The starting design was a 118-residue nanobody (VHH) that sat against its target, a helix-turn-helix protein, using all three CDRs and part of its framework.

Target sequence: MLNRALFKAELVKNGYTFKSMANEIGISERTFSTRVKTGDFGSSEIDIMVDRLHIKDPRPVFFAQLVT

Starting nanobody: EVQLVESGGGLVQPGGSLRLSCAASGYTLSRLSVGWYRQAPGKGREFVAAIITSGLTSYADSVKGRFTISRDNSKNTVYLQMNSLRAEDTAVYYCAAAIRGENSEPYWGQGTQVTVSS

Predicted structure:
């Protein structure tokens, strides 16, 4: 499960919009918005975003149900 | 539906090693993120380690350098290699899985007991 609020906060904190992050991971903004809605980013997309957003633990953002 | 079965628990002396297995069925590991959690008697459940769909890993500070999470996609199984075991590692260990793109509660295994005692 994508934590949409935390994900959007990480984008803002690092100076990204949906458009600019979509460009960074190599997809259209339309596809990016669909990924945010479904929470189903691909593995390479997650890897790029973890790097660009400086995320140490990907669970809270991308797999929030695994945070206990 | 994802079903998870833990195995590999047992009694071990301090400083010893165990390898836990979490065998998944119902989905391929390429679509699962898997975490290990543990619960000692009278305590809350705590995070131990996770491996997400991309293969990125994360660890609780208390186990860094001693525990290693890994997976074998051909066996649809996630492993927790536990080295330099201590008495405080004594707990029931559970694996939990989340399907990529789903908002449902995680799927839990039944747990396997790990006891570290002289």
């Amino acid at each position: 499960m994508l934590n949409r609020a935390l994900f959007k906060a990480e984008l803002v904190k690092n100076g990204y919009t949906f458009k600019s992050m979509a460009n960074e991971i190599g997809i259209s903004e339309r596809t990016f918005s669909t990924r945010v809605k479904t929470g189903d980013f691909g593995s390479s997309e997650i890897d790029i975003m973890v790097d660009r957003l400086h995320i140490k633990d990907p669970r809270p953002v991308f797999f929030a149900q695994l945070v206990t | 539906e994802v079903q998870l079965v833990e195995s590999g628990g047992g009694l071990v002396q301090p400083g010893g090693s165990l390898r836990l297995s979490c065998a998944a069925s119902g989905y391929t590991l390429s679509r699962l993120s898997v975490g290990w959690y543990r619960q000692a008697p009278g305590k809350g459940r705590e995070f131990v380690a996770a491996i997400i769909t991309s293969g990125l890993t994360s660890y609780a500070d208390s186990v860094k350098g001693r525990f290693t999470i890994s997976r074998d996609n051909s066996k649809n199984t996630v492993y927790l290699q536990m080295n330099s075991l201590r008495a405080e590692d004594t707990a029931v260990y559970y694996c939990a899985a989340a399907i990529r793109g789903e908002n449902s509660e995680p799927y839990w295994g039944q747990g396997t007991q790990v006891t570290v005692s002289s």

Residues are numbered sequentially along each chain, not by an antibody scheme. CDR2 lay across the target helix bearing S43, D47 and V50 and reached target D57 to R59. CDR3 met target M1, D40, Q65 and L66, and all three CDRs converged on target F63. All structures and binding effects here were computed, and only experiments could confirm them. Every mutation was made in the nanobody, on the best design so far, called the parent sequence.

Trial 1 was S58V+S104A. In CDR2, S58 hydrogen-bonded to target D57; in CDR3, S104 grazed target Q65. Predicted binding was essentially unchanged, and the parent sequence stayed. V58 still rested against D57 without the hydrogen bond, suggesting that this bond was dispensable, and A104 remained marginal.

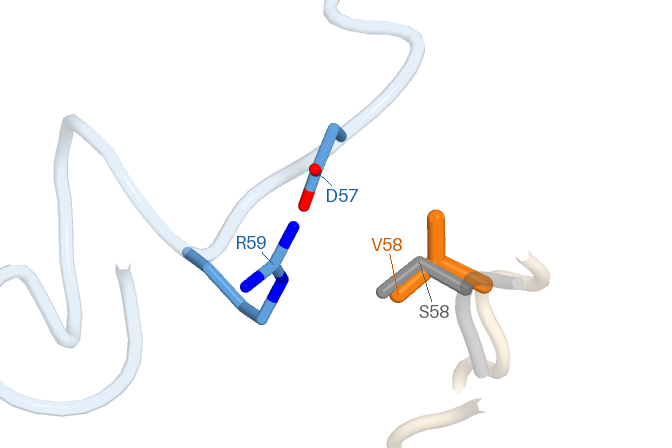
S58V beside target D57 and R59, with the old side chain gray, the new one orange and target residues blue. Throughout, dashed lines are the polar contacts of just the one model drawn; the text follows the consensus of the predictions, so the two can differ.

Trial 2, S33A+S58V, paired the same valine with a CDR1 mutation at S33, which lay against target F63. The result was a far better predicted binder and became the parent sequence. A33 kept the F63 contact, and V58 touched target D57 and P58. Since S58V had brought no gain alongside S104A, a likely explanation was that alanine suited the aromatic ring better than a polar serine did, although S33A was never tested alone.

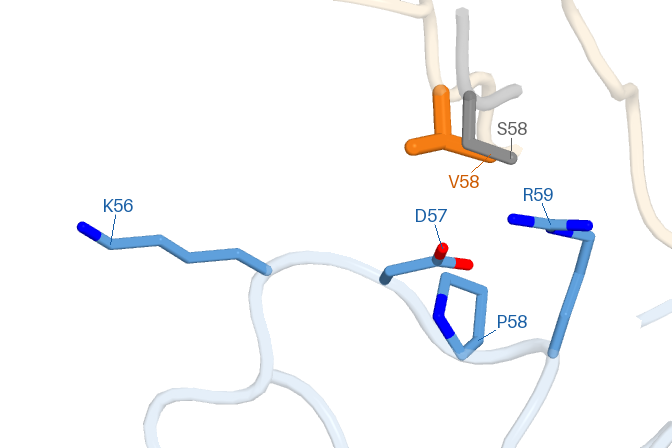
S58V with target K56, D57, P58 and R59.

Trial 3 introduced T53I+A96V. T53 in CDR2 hydrogen-bonded to target S43 and leaned on target F63, while A96 in CDR3 just reached target L66. Predicted binding diminished sharply, and the pair was dropped. The nanobody could not be placed reliably. Loss of the threonine hydroxyl, or added bulk at either site, may have been responsible.

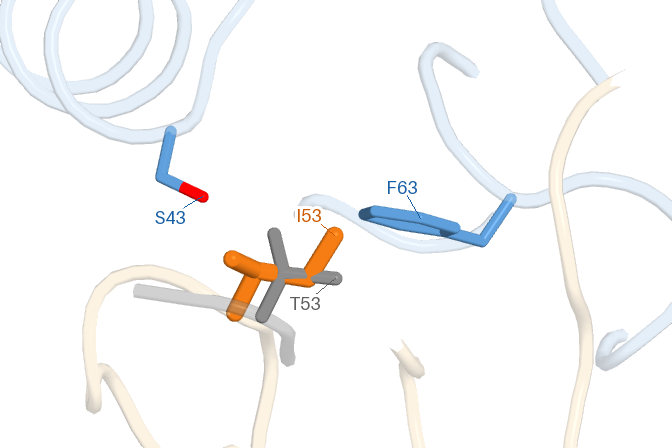
T53I laid onto the parent's pose, with target S43 and F63.

Trial 4 was I52F+A97P. I52 in CDR2 nestled against target P58 and F63, and A97 in CDR3 brushed target L66. This was a much poorer predicted binder, with no dependable binding mode. The larger ring may not have fitted, or proline may have distorted the base of CDR3.

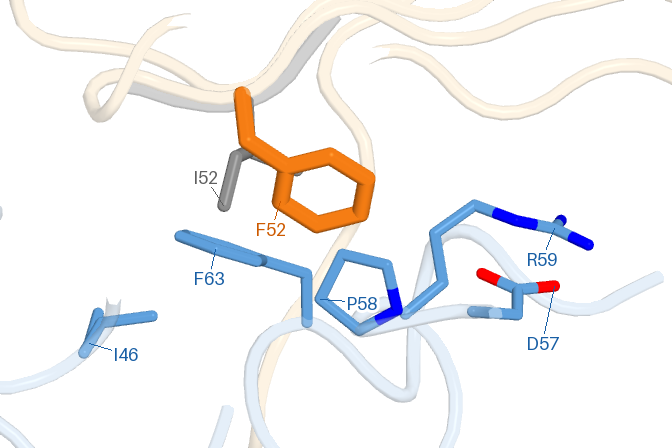
I52F laid onto the parent's pose, among target I46, D57, P58, R59 and F63.

Trial 5 combined S54P+E102L. S54 in CDR2 contacted target S43 and hydrogen-bonded to target D47; E102 in CDR3 bonded through its backbone to target M1 and Q65. The modelled interface held about level, and neither mutation was kept. P54 only skimmed S43, and L102 retained just the Q65 bond. Nanobody A50 lost target R59, while nanobody T53 exchanged its S43 hydrogen bond and F63 contact for packing against target S43 and I46 and a bond to D47, perhaps offsetting the losses.

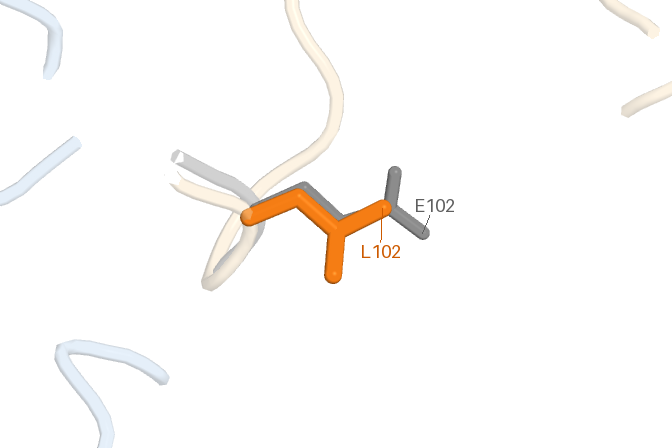
E102L, with no target residue close enough to be drawn.

Trial 6 made two CDR2 mutations, A50R+T53V. A50 lay against target R59, and T53 met target S43 and F63. The modelled interface deteriorated severely, leaving no trustworthy pose. An arginine facing R59 could have caused repulsion and crowding, and valine lacked threonine's hydrogen-bonding group; the two effects could not be separated.

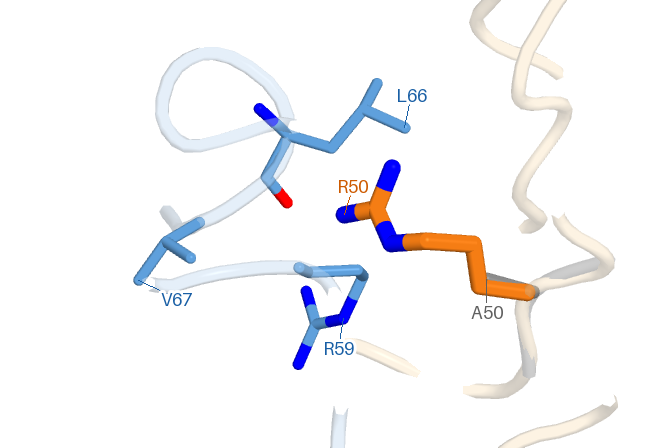
A50R laid onto the parent's pose, with target R59, L66 and V67.

Trial 7 tested A96F alone, where alanine made only glancing contact with target L66. Predicted binding diminished greatly, and the docking became uncertain. This position probably had little room for a larger side chain, consistent with trial 3.

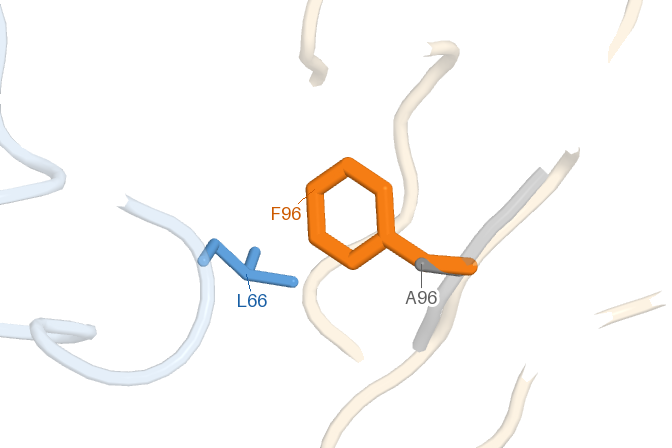
A96F laid onto the parent's pose, next to target L66.

Trial 8, I52L, swapped the isoleucine against target P58 and F63 for its isomer. The variant was a far poorer predicted binder whose position on the target was unresolved. Size and hydrophobicity had hardly changed, so the site seemed to need isoleucine's beta-branched shape, which phenylalanine in trial 4 also lacked.

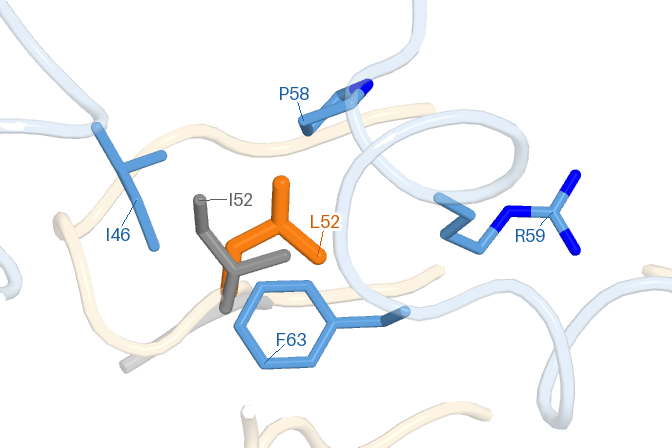
I52L laid onto the parent's pose, with target I46, P58, R59 and F63.

Trial 9 was S104Y, at the serine that lightly touched target Q65. The modelled interface deteriorated greatly, and no reliable complex emerged. Alanine had been tolerated here in trial 1, so tyrosine's bulk may have disturbed the lie of CDR3.

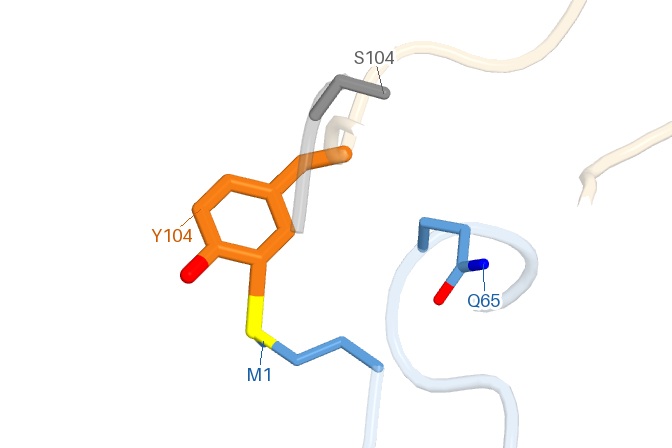
S104Y with target M1 and Q65.

Trial 10, S54P+S104D, replaced the serine bonded to target D47 and the one near target Q65. Predicted binding stayed about the same, and the parent sequence was retained. P54 made only faint contact with target S43, as did D104 with Q65. The contacts of nanobody A50 and T53 shifted as in trial 5, again suggesting that T53 could take over the D47 bond.

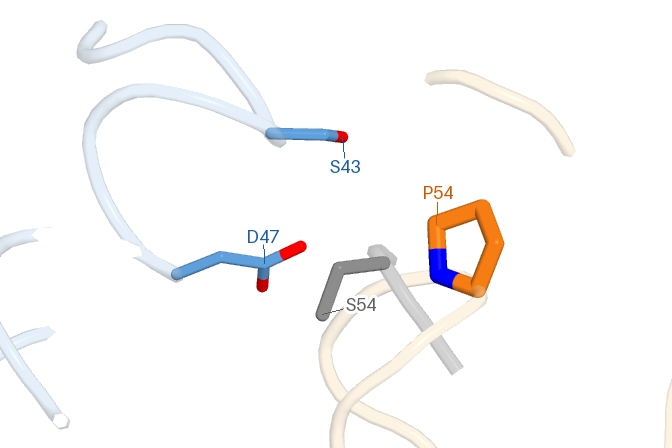
S54P beside target S43 and D47.

Trial 11 made S104P, again at the fringe of target Q65. It gave a much poorer predicted binder. P104 grazed target M1 and Q65. Nanobody E102 gained contact with target T38 but lost its backbone bond to M1, and nanobody A50 and S54 lost their packing with target R59 and S43, respectively. Proline's rigid backbone probably reshaped CDR3.

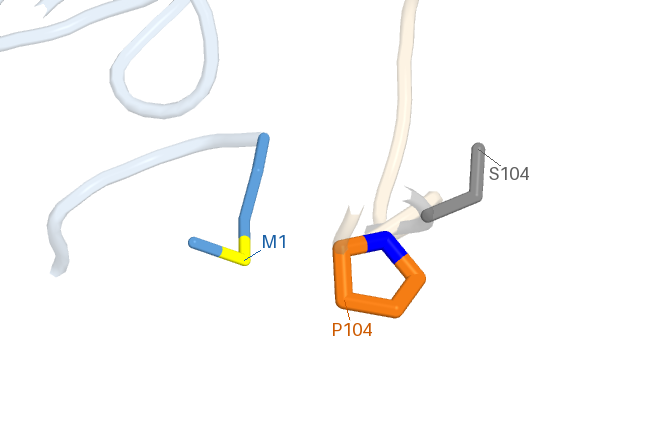
S104P with target M1.

Trial 12 was G55R, at a CDR2 glycine with no consistent target contact. The modelled interface improved, and the mutation joined the parent sequence. R55 lay against target D47. Nanobody T53 shifted to pack against target S43 and I46 and bond to D47, and nanobody A50 left target R59. Those shifts had brought no net gain in trials 5 and 10, so the arginine itself probably helped, adding contact and positive charge beside an acidic residue, although no salt bridge was seen.

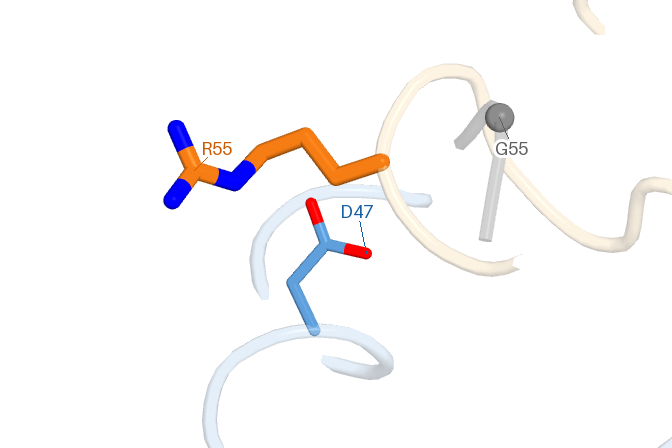
G55R beside target D47.

Trial 13 introduced V58E+E102L. V58 rested on target D57, and the E102 backbone bonded to target M1 and Q65. The pair was predicted to diminish binding strongly and was discarded. E58 put a negative charge close to D57, and L102 again lost the M1 bond, though nanobody L56 gained contact with target P58. Because E102L had been tolerated in trial 5, charge repulsion was the likelier cause.

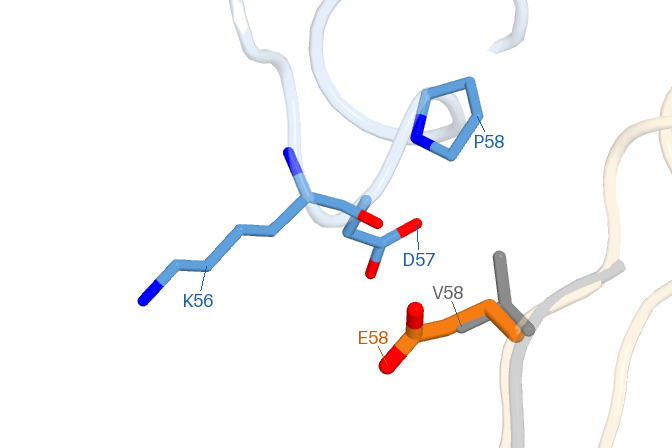
V58E with target K56, D57 and P58.

Trial 14 made E102H+P106A in CDR3. E102 held its backbone bonds to target M1 and Q65, and P106 sat against target Q65 and L66. Together the mutations were predicted to boost binding, and both entered the parent sequence. H102 preserved both bonds, A106 contacted only Q65, and the backbone of nanobody S104 gained a hydrogen bond to Q65. Removing proline may have let the loop settle, or removing a negative charge may have helped; neither mutation was tested alone.

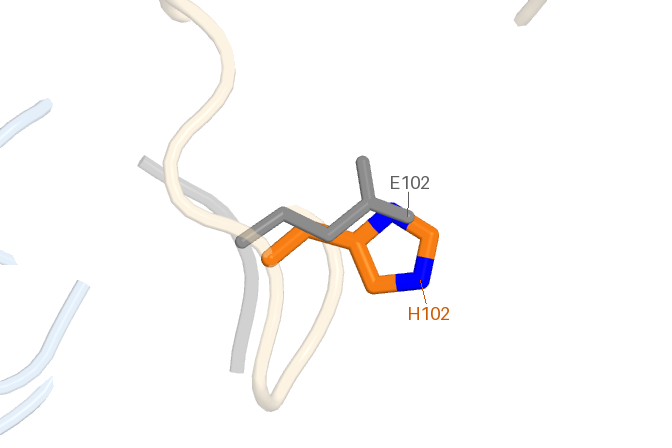
E102H, with no target residue near enough to be drawn.

Trial 15 was T53K+L56P in CDR2. T53 met target S43, I46 and D47, and L56 covered target I46, D47 and V50. The modelled interface deteriorated drastically, with no credible placement. Lysine may have been too long for the threonine's site, and proline could have removed hydrophobic contact or bent the loop.

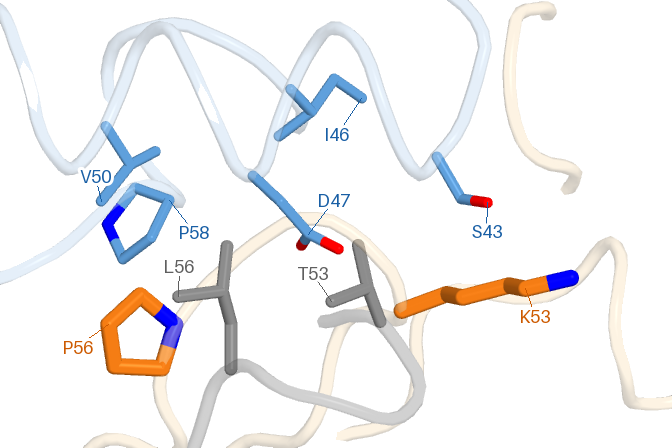
T53K+L56P laid onto the parent's pose, with target S43, I46, D47, V50 and P58.

Trial 16 combined R31N+A106G. R31 in CDR1 formed a salt bridge with target D40, and A106 contacted target Q65. This was a far poorer predicted binder. N31 made no lasting contact, and G106 scarcely reached Q65. The lost charge pair, the missing methyl group or a more flexible CDR3 could each have contributed.

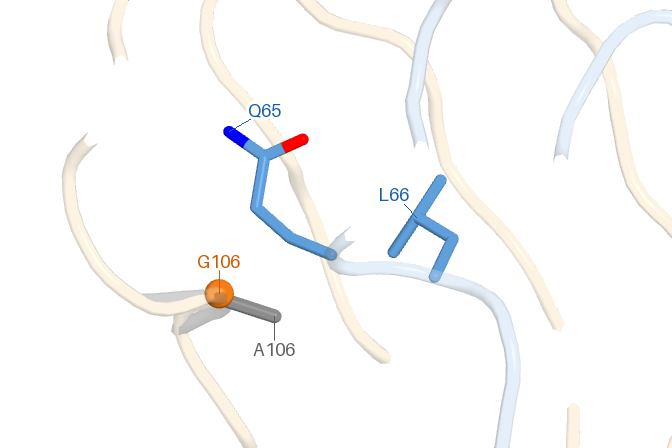
A106G with target Q65 and L66.

The best design came from trial 14. It carried S33A+G55R+S58V+E102H+P106A and was a far better predicted binder than the start, with a confidently modelled interface.

Final nanobody: EVQLVESGGGLVQPGGSLRLSCAASGYTLSRLAVGWYRQAPGKGREFVAAIITSRLTVYADSVKGRFTISRDNSKNTVYLQMNSLRAEDTAVYYCAAAIRGHNSEAYWGQGTQVTVSS

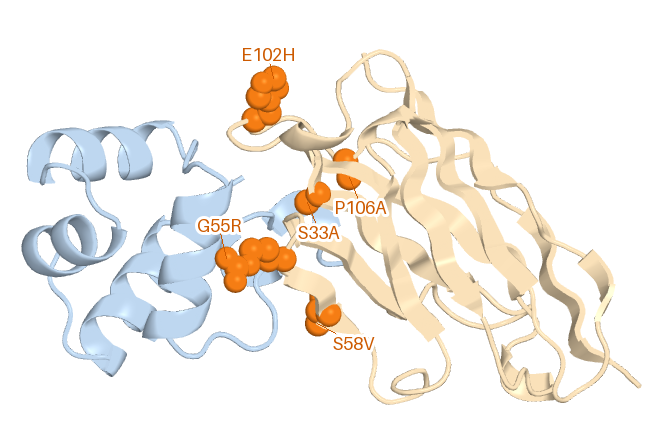
The final complex, with the target pale blue, the nanobody pale orange and side chains that differ from the start as orange spheres.

Against this target, the predictions favored closely fitting nonpolar side chains around target P58 and F63: alanine at binder position 33 and specifically isoleucine at 52. Along the target helix from S43 to V50, they favored a hydrogen-bonding threonine at binder position 53, with a hydrophobic leucine at 56. The target's aspartates suited positive or neutral partners, with binder R31 at D40, R55 at D47 and V58 at D57.

At the target's Q65 to T68 tail, the preferred design used small binder residues (A96, A98, S104 and A106), backbone hydrogen bonds from H102 and S104, and the framework aromatics Y37 and W108. The predictions disfavored large rings at binder positions 96 and 104, proline at 104 and even leucine at 52. On the weaker evidence of paired mutations, they also argued against an acid facing target D57, an arginine facing target R59, proline at binder position 56 or 97, and giving up the salt bridge to target D40.